Mutations in a minibinder against a bacterial thioredoxin domain-containing protein

The target is a bacterial thioredoxin domain-containing protein, and the sequence shown may be one domain of it. The site consists mostly of loops, from near both ends of the chain, together with a short helical stretch.

Target sequence: MTEKKQFTLPLGSQAPNFNLKATDEKNYQLSDFDSAKLLVLFFTCNHCPYVINSDEITRKTVEKYKDRGVDFIAINSNSETTYPEDSFQNMIERMKQYHFPWTYLHDSSQGIALAYGALRTPHFFVFDDKRRLIYTGRAVDSPREPLKITVNDLEDAIEDYLHERPIKKPLTNPIGCNVKWKGKDKHWMPDDACDLT

The binder has 84 residues and faces the site with helices 3 and 4 and the loop between them.

Starting design: GPLPMTPEDRELARRAREAMDREGVDPAHARRFFAAMERAHRNPTQATIDAWIAAYLEIMRHNDDDETRLLLEELLRNFLQSMN

Folding the sequences together gives this model.
Amino acid sequence: MTEKKQFTLPLGSQAPNFNLKATDEKNYQLSDFDSAKLLVLFFTCNHCPYVINSDEITRKTVEKYKDRGVDFIAINSNSETTYPEDSFQNMIERMKQYHFPWTYLHDSSQGIALAYGALRTPHFFVFDDKRRLIYTGRAVDSPREPLKITVNDLEDAIEDYLHERPIKKPLTNPIGCNVKWKGKDKHWMPDDACDLT
Amino acid sequence: GPLPMTPEDRELARRAREAMDREGVDPAHARRFFAAMERAHRNPTQATIDAWIAAYLEIMRHNDDDETRLLLEELLRNFLQSMN
């Protein structure tokens, strides 16, 4: 029996652990968030137009759920040799400028993006209280054009979980720029990095 | 503390070595990968894990073989999932 492998972490998988430096100069690991009922982790960067246009939407989502047991973690895994804007120092400056309400981690080795199978920026992963993956994909259906947004798939998944309903749409395609891998062209994607649906 | 390789991980490592041999992966790159993997399992620190990831990326910088990539990724994913 041949098993088909996929690049992105399958639904139901245990969250891969991490130990990464954040822009506050402290290190964080998965267990530092153990008190959260739901953990939302998203891969991002400092410059991608999809990130720039969607960060305020994500801020609103954080504010909507901050008192309902949902923690949010952002991870920058982009190679800074591809885009110097993705340096750790520029991550610090971005947090200082915009005061985003999430922990912003630097995955300088790209090992965490690899283990999660991150495809794009932004790409969201939602883990339940036992840290099993219950949703992965995009936040909204139109991240570059907010007036055209018709659905917030991330919030819908969070609401389904918090109301103890089955996750109606647990998998959506992330919309964004490709993650920038060290030593690869800026457009490169792994061959098995395909649409999730 | 140490995270001993499971029998599944040992089988994945064996298959990965066979795939790398078939595809002509530089033996020095292969040796560095497996040594780094063993060190990370024996002593899981940020430094040993980063060295393992760097060795993986070095192999993949020079090789496009899907079987090799998937086997090596599965080893890393299994390790990171087991650290809790």
């Amino acid at each position: 029996m041949t098993e088909k492998k996929q690049f992105t972490l399958p639904l139901g998988s245990q969250a891969p652990n991490f130990n990464l430096k954040a822009t506050d100069e402290k290190n964080y690991q998965l267990s530092d968030f153990d008190s959260a009922k739901l953990l939302v982790l998203f891969f991002t960067c400092n410059h991608c137009p999809y990130v720039i246009n969607s960060d305020e939407i994500t801020r609103k989502t954080v504010e909507k759920y901050k008192d309902r047991g949902v923690d949010f973690i952002a991870i920058n895994s982009n190679s800074e040799t591809t885009y110097p804007e993705d340096s750790f120092q520029n991550m610090i400056e971005r947090m200082k400028q915009y005061h985003f309400p999430w922990t912003y981690l630097h995955d300088s080795s790209q090992g965490i993006a690899l283990a999660y199978g991150a495809l794009r920026t932004p790409h969201f992963f939602v883990f339940d209280d036992k840290r099993r993956l219950i949703y992965t994909g995009r936040a909204v259906d139109s991240p570059r054009e907010p007036l055209k947004i018709t659905v917030n798939d991330l919030e819908d998944a969070i609401e389904d979980y918090l109301h103890e309903r089955p996750i109606k749409k647990p998998l959506t395609n992330p919309i964004g720029c490709n993650v920038k891998w060290k030593g690869k062209d800026k457009h490169w994607m792994p061959d098995d990095a395909c649409d999730l649906t | 503390g140490p995270l001993p390789m499971t029998p599944e991980d040992r089988e994945l490592a064996r298959r990965a070595r066979e795939a790398m041999d078939r595809e002509g992966v530089d033996p020095a790159h292969a040796r560095r990968f497996f040594a780094a993997m063993e060190r990370a399992h024996r002593n899981p620190t940020q430094a040993t894990i980063d060295a393992w990831i760097a060795a993986y990326l070095e192999i993949m910088r020079h090789n496009d073989d899907d079987e090799t990539r998937l086997l090596l990724e599965e080893l890393l994913r299994n390790f990171l999932q087991s650290m809790n």

All structures and outcomes here are computed rather than measured, and real binding may differ. Each round mutates the running best, which is initially the starting design. Mutations always refer to the binder, and target residues are identified as such.

Round 1, E73W+Q81L: predicted binding deteriorates sharply versus the running best. Both positions are on helix 4, where E73 lies against target F7 and L114, and Q81 hydrogen-bonds to the backbone of target Q14. The variant has no reliable pose. Tryptophan may be too bulky, and a leucine side chain cannot form that hydrogen bond, but the two effects cannot be separated.

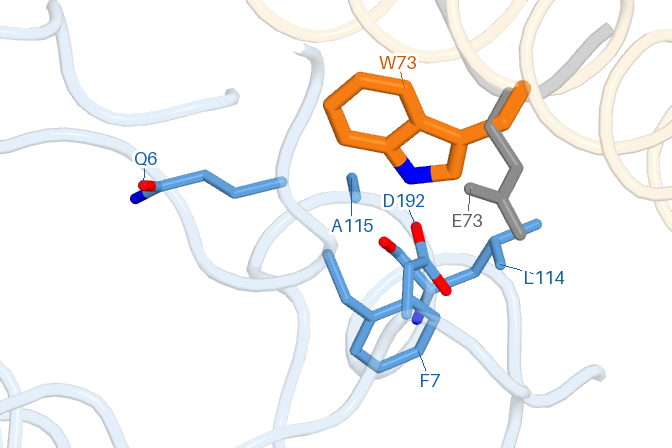
E73W overlaid on the earlier pose, with the old side chain gray, the new one orange, and target residues including F7, L114 and D192 blue. Throughout, dashed lines are the polar contacts of just the one model drawn; the text goes by what most predictions agree on, which may be fewer bonds.

For round 2, consider Q46H+E73R+Q81L, which is expected to worsen binding. Q46, on helix 3, only grazes target N19. Arginine at 73 might relieve the repulsion between E73 and target D192, yet the combination shows no benefit, and its placement is too uncertain to reveal why.

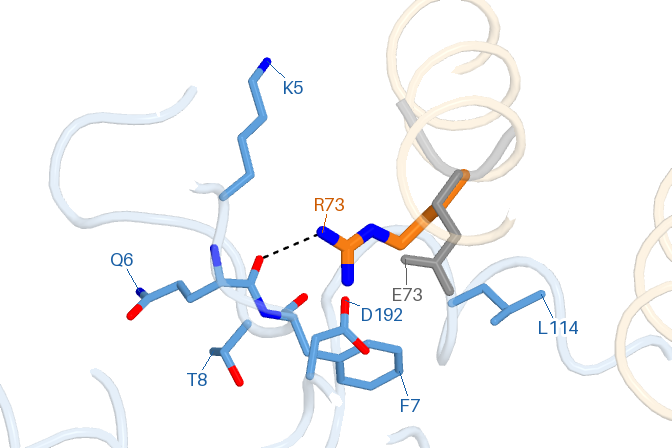
E73R beside target F7, L114 and D192.

With L70W+Q81L in round 3, predicted binding weakens. L70 on helix 4 rests against target K5, and a large indole may fit poorly along that lysine. The new contacts cannot be read with confidence. Every variant so far shares Q81L, which makes it a suspect, though it has not been isolated.

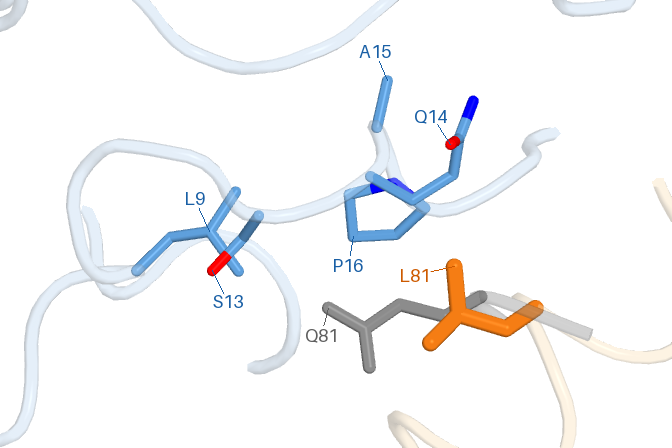
Q81L near target Q14 and P16.

According to the prediction for round 4, the Q46R+R69M variant binds the target worse than the running best. Methionine gives up the salt bridge from R69 on helix 4 to target D192, while arginine adds a charge at the fringe near target N19. Without a trustworthy pose, either could be responsible.

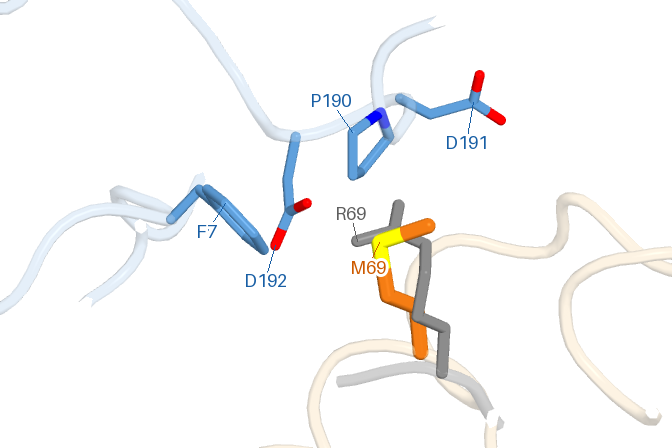
R69M with target F7, P190, D191 and D192.

Round 5, L76M+R77A+L80K: modelled binding deteriorates greatly versus the running best. Along helix 4, L76 touches target L114, R77 hydrogen-bonds to the backbone of target F7 and A115, and L80 sits against target P16. No dependable complex emerges. Alanine cannot make the arginine's bonds and lysine brings charge to a nonpolar contact, so the variant plausibly loses several anchors together.

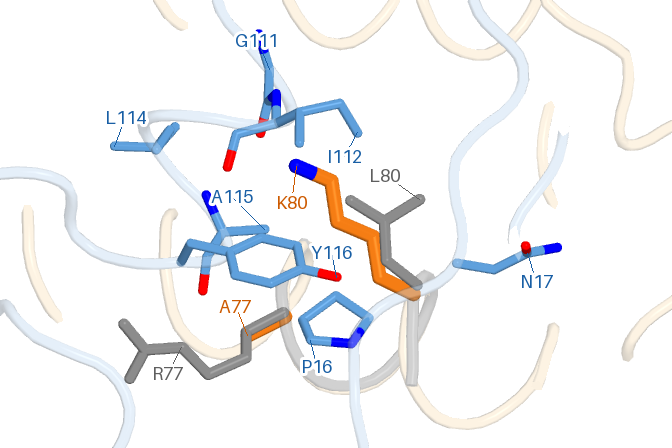
R77A and L80K laid onto the earlier pose, near target P16, N17 and A115.

Round 6 takes E74H+Q81E, which is predicted to worsen binding severely and leaves the pose unresolved. E74 on helix 4 loses the charge behind its salt bridge to target K5. Glutamate at 81 keeps the shape of glutamine but lacks its hydrogen-bond donor, which may suit the backbone of target Q14 poorly.

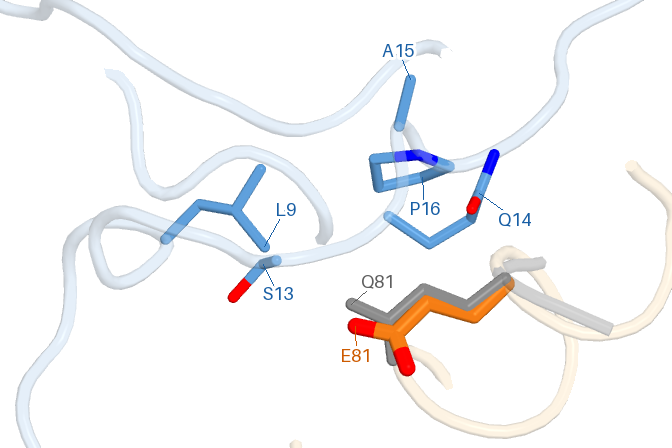
Q81E overlaid on the earlier pose, beside target Q14, A15 and P16.

With R69I+E74L in round 7, predicted binding improves greatly. The salt bridges to target D192 and K5 both go. I69 now packs against target W188, while L74 finds no lasting partner. On helix 3, L57 gains contact with target L114 and M60 with target L114 and W181, although D50 loses its hydrogen bond to target S109.

Covering these nonpolar side chains is probably worth more than the salt bridges, which compete with water at a protein surface. I69 has the visible new contact, but the gain belongs to the pair. Both mutations are carried forward in the new running best.

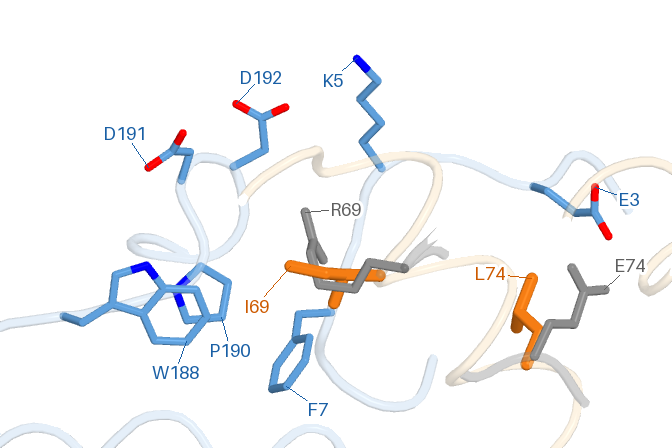
R69I and E74L with target K5, W188 and D192.

In the round 8 prediction, the M60L+Q81L variant binds far worse than the running best. M60 reaches target L114, W181 and W188. The shorter, branched L60 keeps target W188 and a backbone hydrogen bond with target K184, which it also leans on, but loses the other two partners. L81 keeps target P16 and loses the hydrogen bond to target Q14. Elsewhere L57 leaves target L114, and N84 gains a bond to the backbone of target N17. Thinner packing and the lost glutamine bond may both contribute.

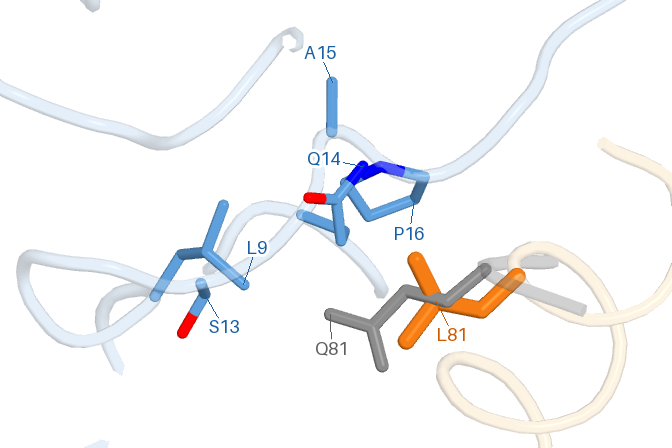
Q81L among target L9, Q14 and P16.

Round 9, M60R+D66N+R77I: computed binding deteriorates steeply versus the running best, with no credible pose. Neutralizing D66 on helix 4 might ease repulsion from target D191 and D192. Any such benefit seems outweighed by putting a charge into the nonpolar surroundings of M60, removing the bonds from R77 to the target backbone, or both.

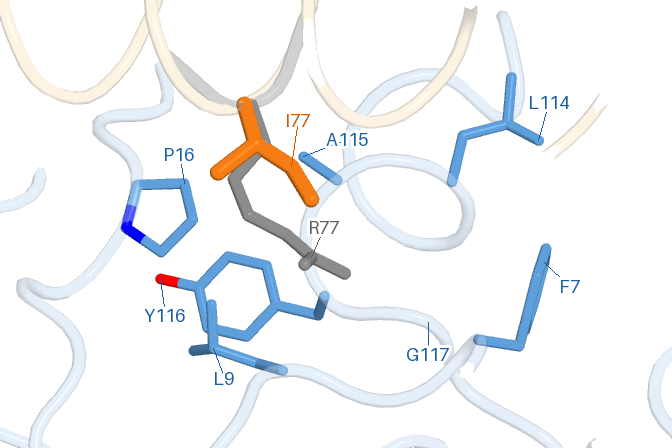
R77I placed on the earlier pose, near target F7, L9 and A115.

For round 10, consider R61I+D66Y+L80T, which is expected to make binding much worse. In the running best, R61 on helix 3 touches target G183, D66 lies against target D191 and D192, and L80 covers target P16. Tyrosine may crowd the acidic loop and threonine offers the proline less nonpolar surface, but the variant cannot be placed well enough to check either idea.

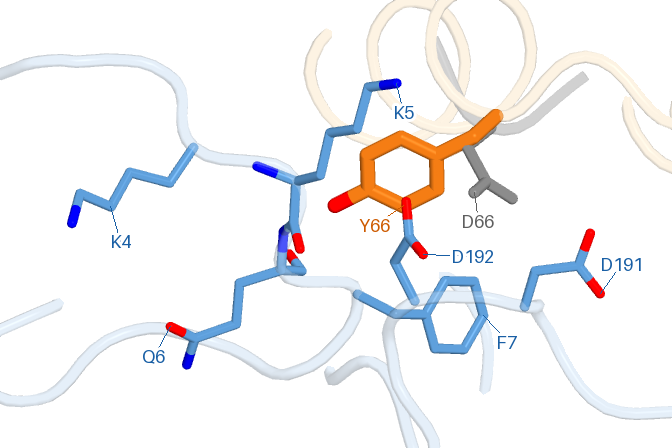
D66Y laid onto the earlier pose, beside target K5, D191 and D192.

With R61D+Q81T in round 11, modelled binding weakens. D61 still touches target G183 despite the charge reversal. T81 still lies against target Q14 and P16, but the hydrogen bond to the target backbone is gone, perhaps because threonine is too short. That is the visible loss, though the new charge may also matter.

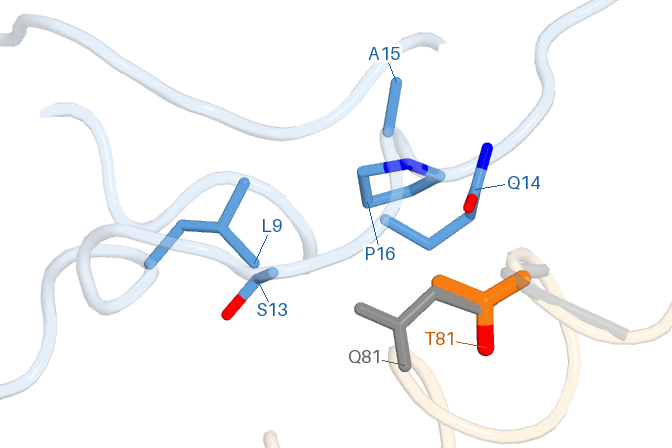
Q81T next to target Q14 and P16.

According to the prediction for round 12, the L12D+L70E variant binds far worse than the running best, and its position on the target is uncertain. L12 on helix 1 has no persistent target contact, so aspartate, a poor helix former, may act by unsettling the binder's fold. Glutamate at 70 could in principle pair with target K5, but it replaces a leucine that already packs there.

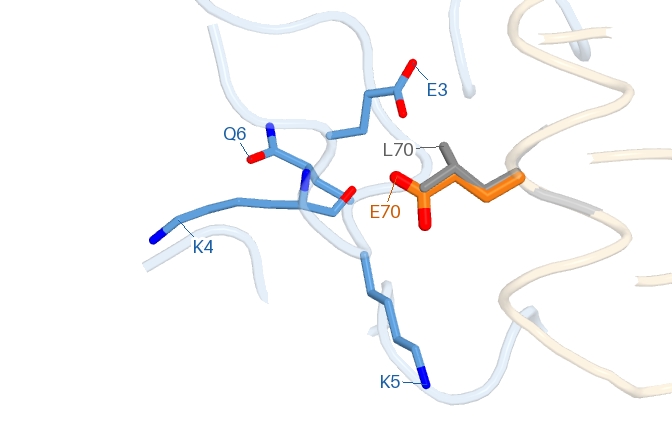
L70E overlaid on the earlier pose, with target E3, K4, K5 and Q6.

Round 13, L74I+R77K+Q81M: predicted binding improves over the running best, and the binder shifts on the site. Position 74 still has no regular partner. K77 lies against target F7 and L114 and hydrogen-bonds to their backbones, so lysine preserves the kind of interaction that arginine supplies. M81 trades the glutamine's contacts for packing against target L9 and P10.

On helix 3, R61 gains a bond to the backbone of target S109 and contact with target K182, M60 exchanges packing on target L114 for target K184, and I53 leaves target S109 and G111. Flexible methionine may suit position 81 better than leucine, threonine or glutamate, but too much moves to credit one change. All three mutations are carried forward.

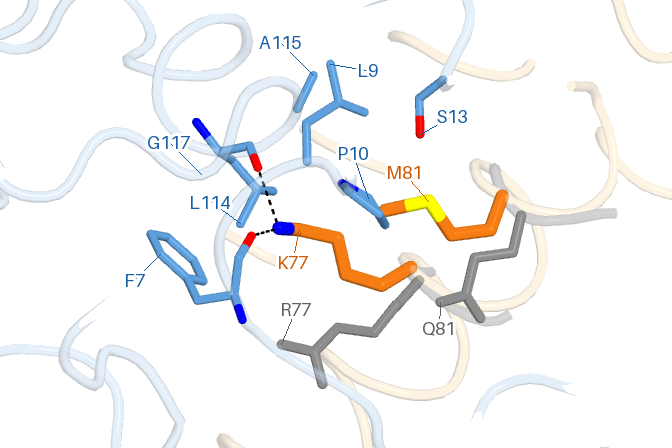
R77K and Q81M with the old binder laid onto the new pose, near target F7, L9, P10 and L114.

Round 14 brings Y56I+K77R, which is predicted to improve binding. On helix 3, I56 keeps the tyrosine's contact with target L114 using a smaller side chain. R77 again bonds to the backbone of target F7 and A115 and rests on target L9 and A115. The pose shifts, returning I53 to target S109 and G111, M60 to target L114, and M81 to target Q14 and P16. In exchange, L57 leaves target L114, M60 stops packing against target K184, and R61 loses its bond to target S109.

Less bulk at 56 may let helix 3 settle, and arginine may bridge the two backbone segments better than lysine, but neither is tested alone. This variant becomes the running best.

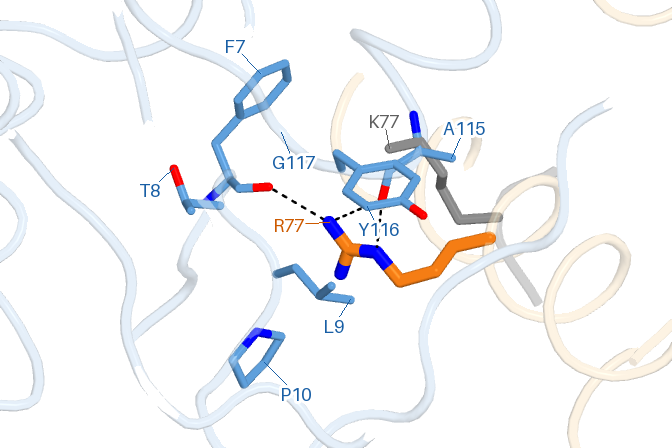
K77R with the old binder laid onto the new pose, beside target F7, L9 and A115.

With L76K+R77P in round 15, computed binding weakens drastically, and no convincing pose remains. Lysine puts a charge where L76 meets target G111 and L114. Proline cannot supply the arginine's hydrogen bonds and, lacking a backbone NH, is likely to distort helix 4.

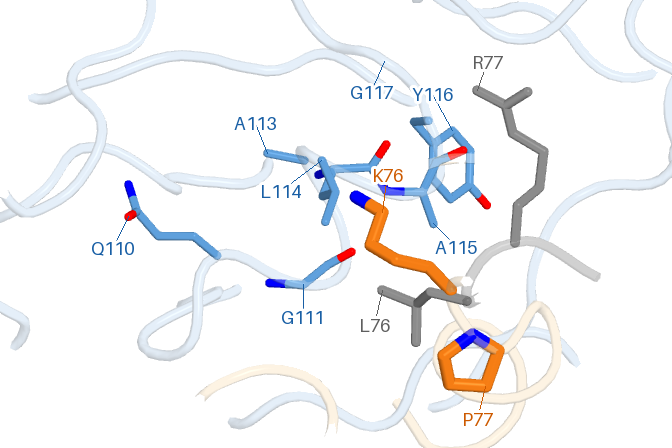
R77P and L76K placed on the earlier pose, near target G111, L114 and A115.

In the round 16 prediction, the M81V+M83H variant binds about as well as the running best, which stays in place. V81 keeps the methionine's contacts with target Q14 and P16, while H83 only brushes target N17, where M83 packs. The end of helix 4 appears to tolerate these changes, unless their effects cancel.

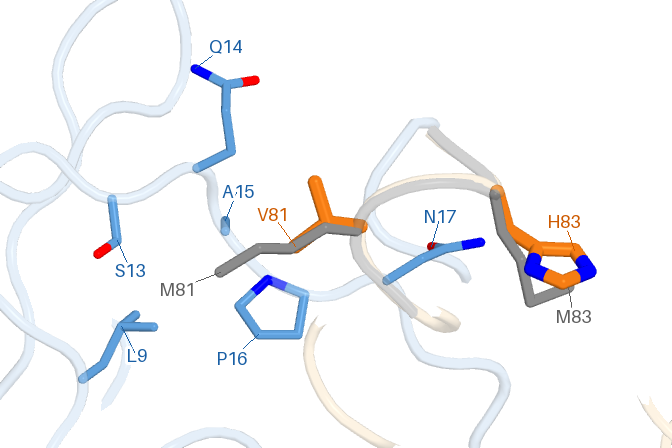
M81V and M83H with target Q14, P16 and N17.

The best design overall is that of round 14. It differs from the start by Y56I+R69I+E74I+Q81M and is predicted to bind far better, with a confidently modelled interface.

Final design: GPLPMTPEDRELARRAREAMDREGVDPAHARRFFAAMERAHRNPTQATIDAWIAAILEIMRHNDDDETILLLEILLRNFLMSMN

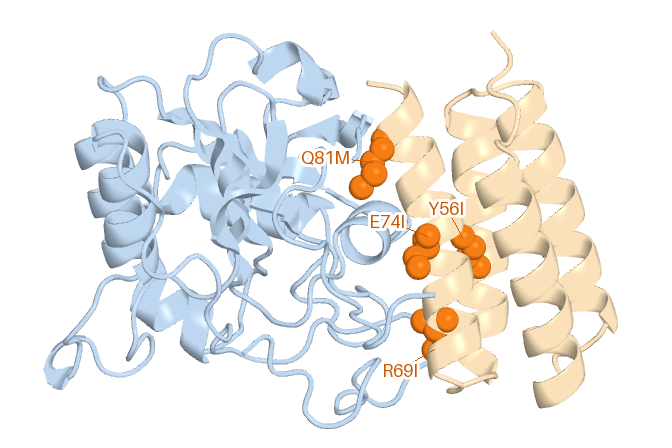
The whole final complex, with the target pale blue, the binder pale orange, and side chains that differ from the start as orange spheres.

The predictions favor a binder that covers target L114, W181 and W188 with nonpolar side chains: I56, L57, I69 and L76, with a long, flexible M60 reaching all three. I53 extends this surface to target S109 and G111, L70 to target K5, and L80 to target P16. Among the polar positions, they favor a long, positively charged donor at 77 for the target backbone, with arginine in the best design. That design also keeps D64, paired with target K184 and hydrogen-bonded to target W188, and E73 against target F7 and L114.

Position 74 does not appear to need its salt bridge. Position 81 accepts methionine or valine, whereas variants with leucine, threonine or glutamate there fare worse, always alongside other mutations and for reasons the contacts only partly explain. With the same caution about combined changes, the predictions argue against charge at 60, 76 or 80, leucine at 60, large aromatics at 66, 70 or 73, and any residue at 77 whose side chain cannot donate hydrogen bonds.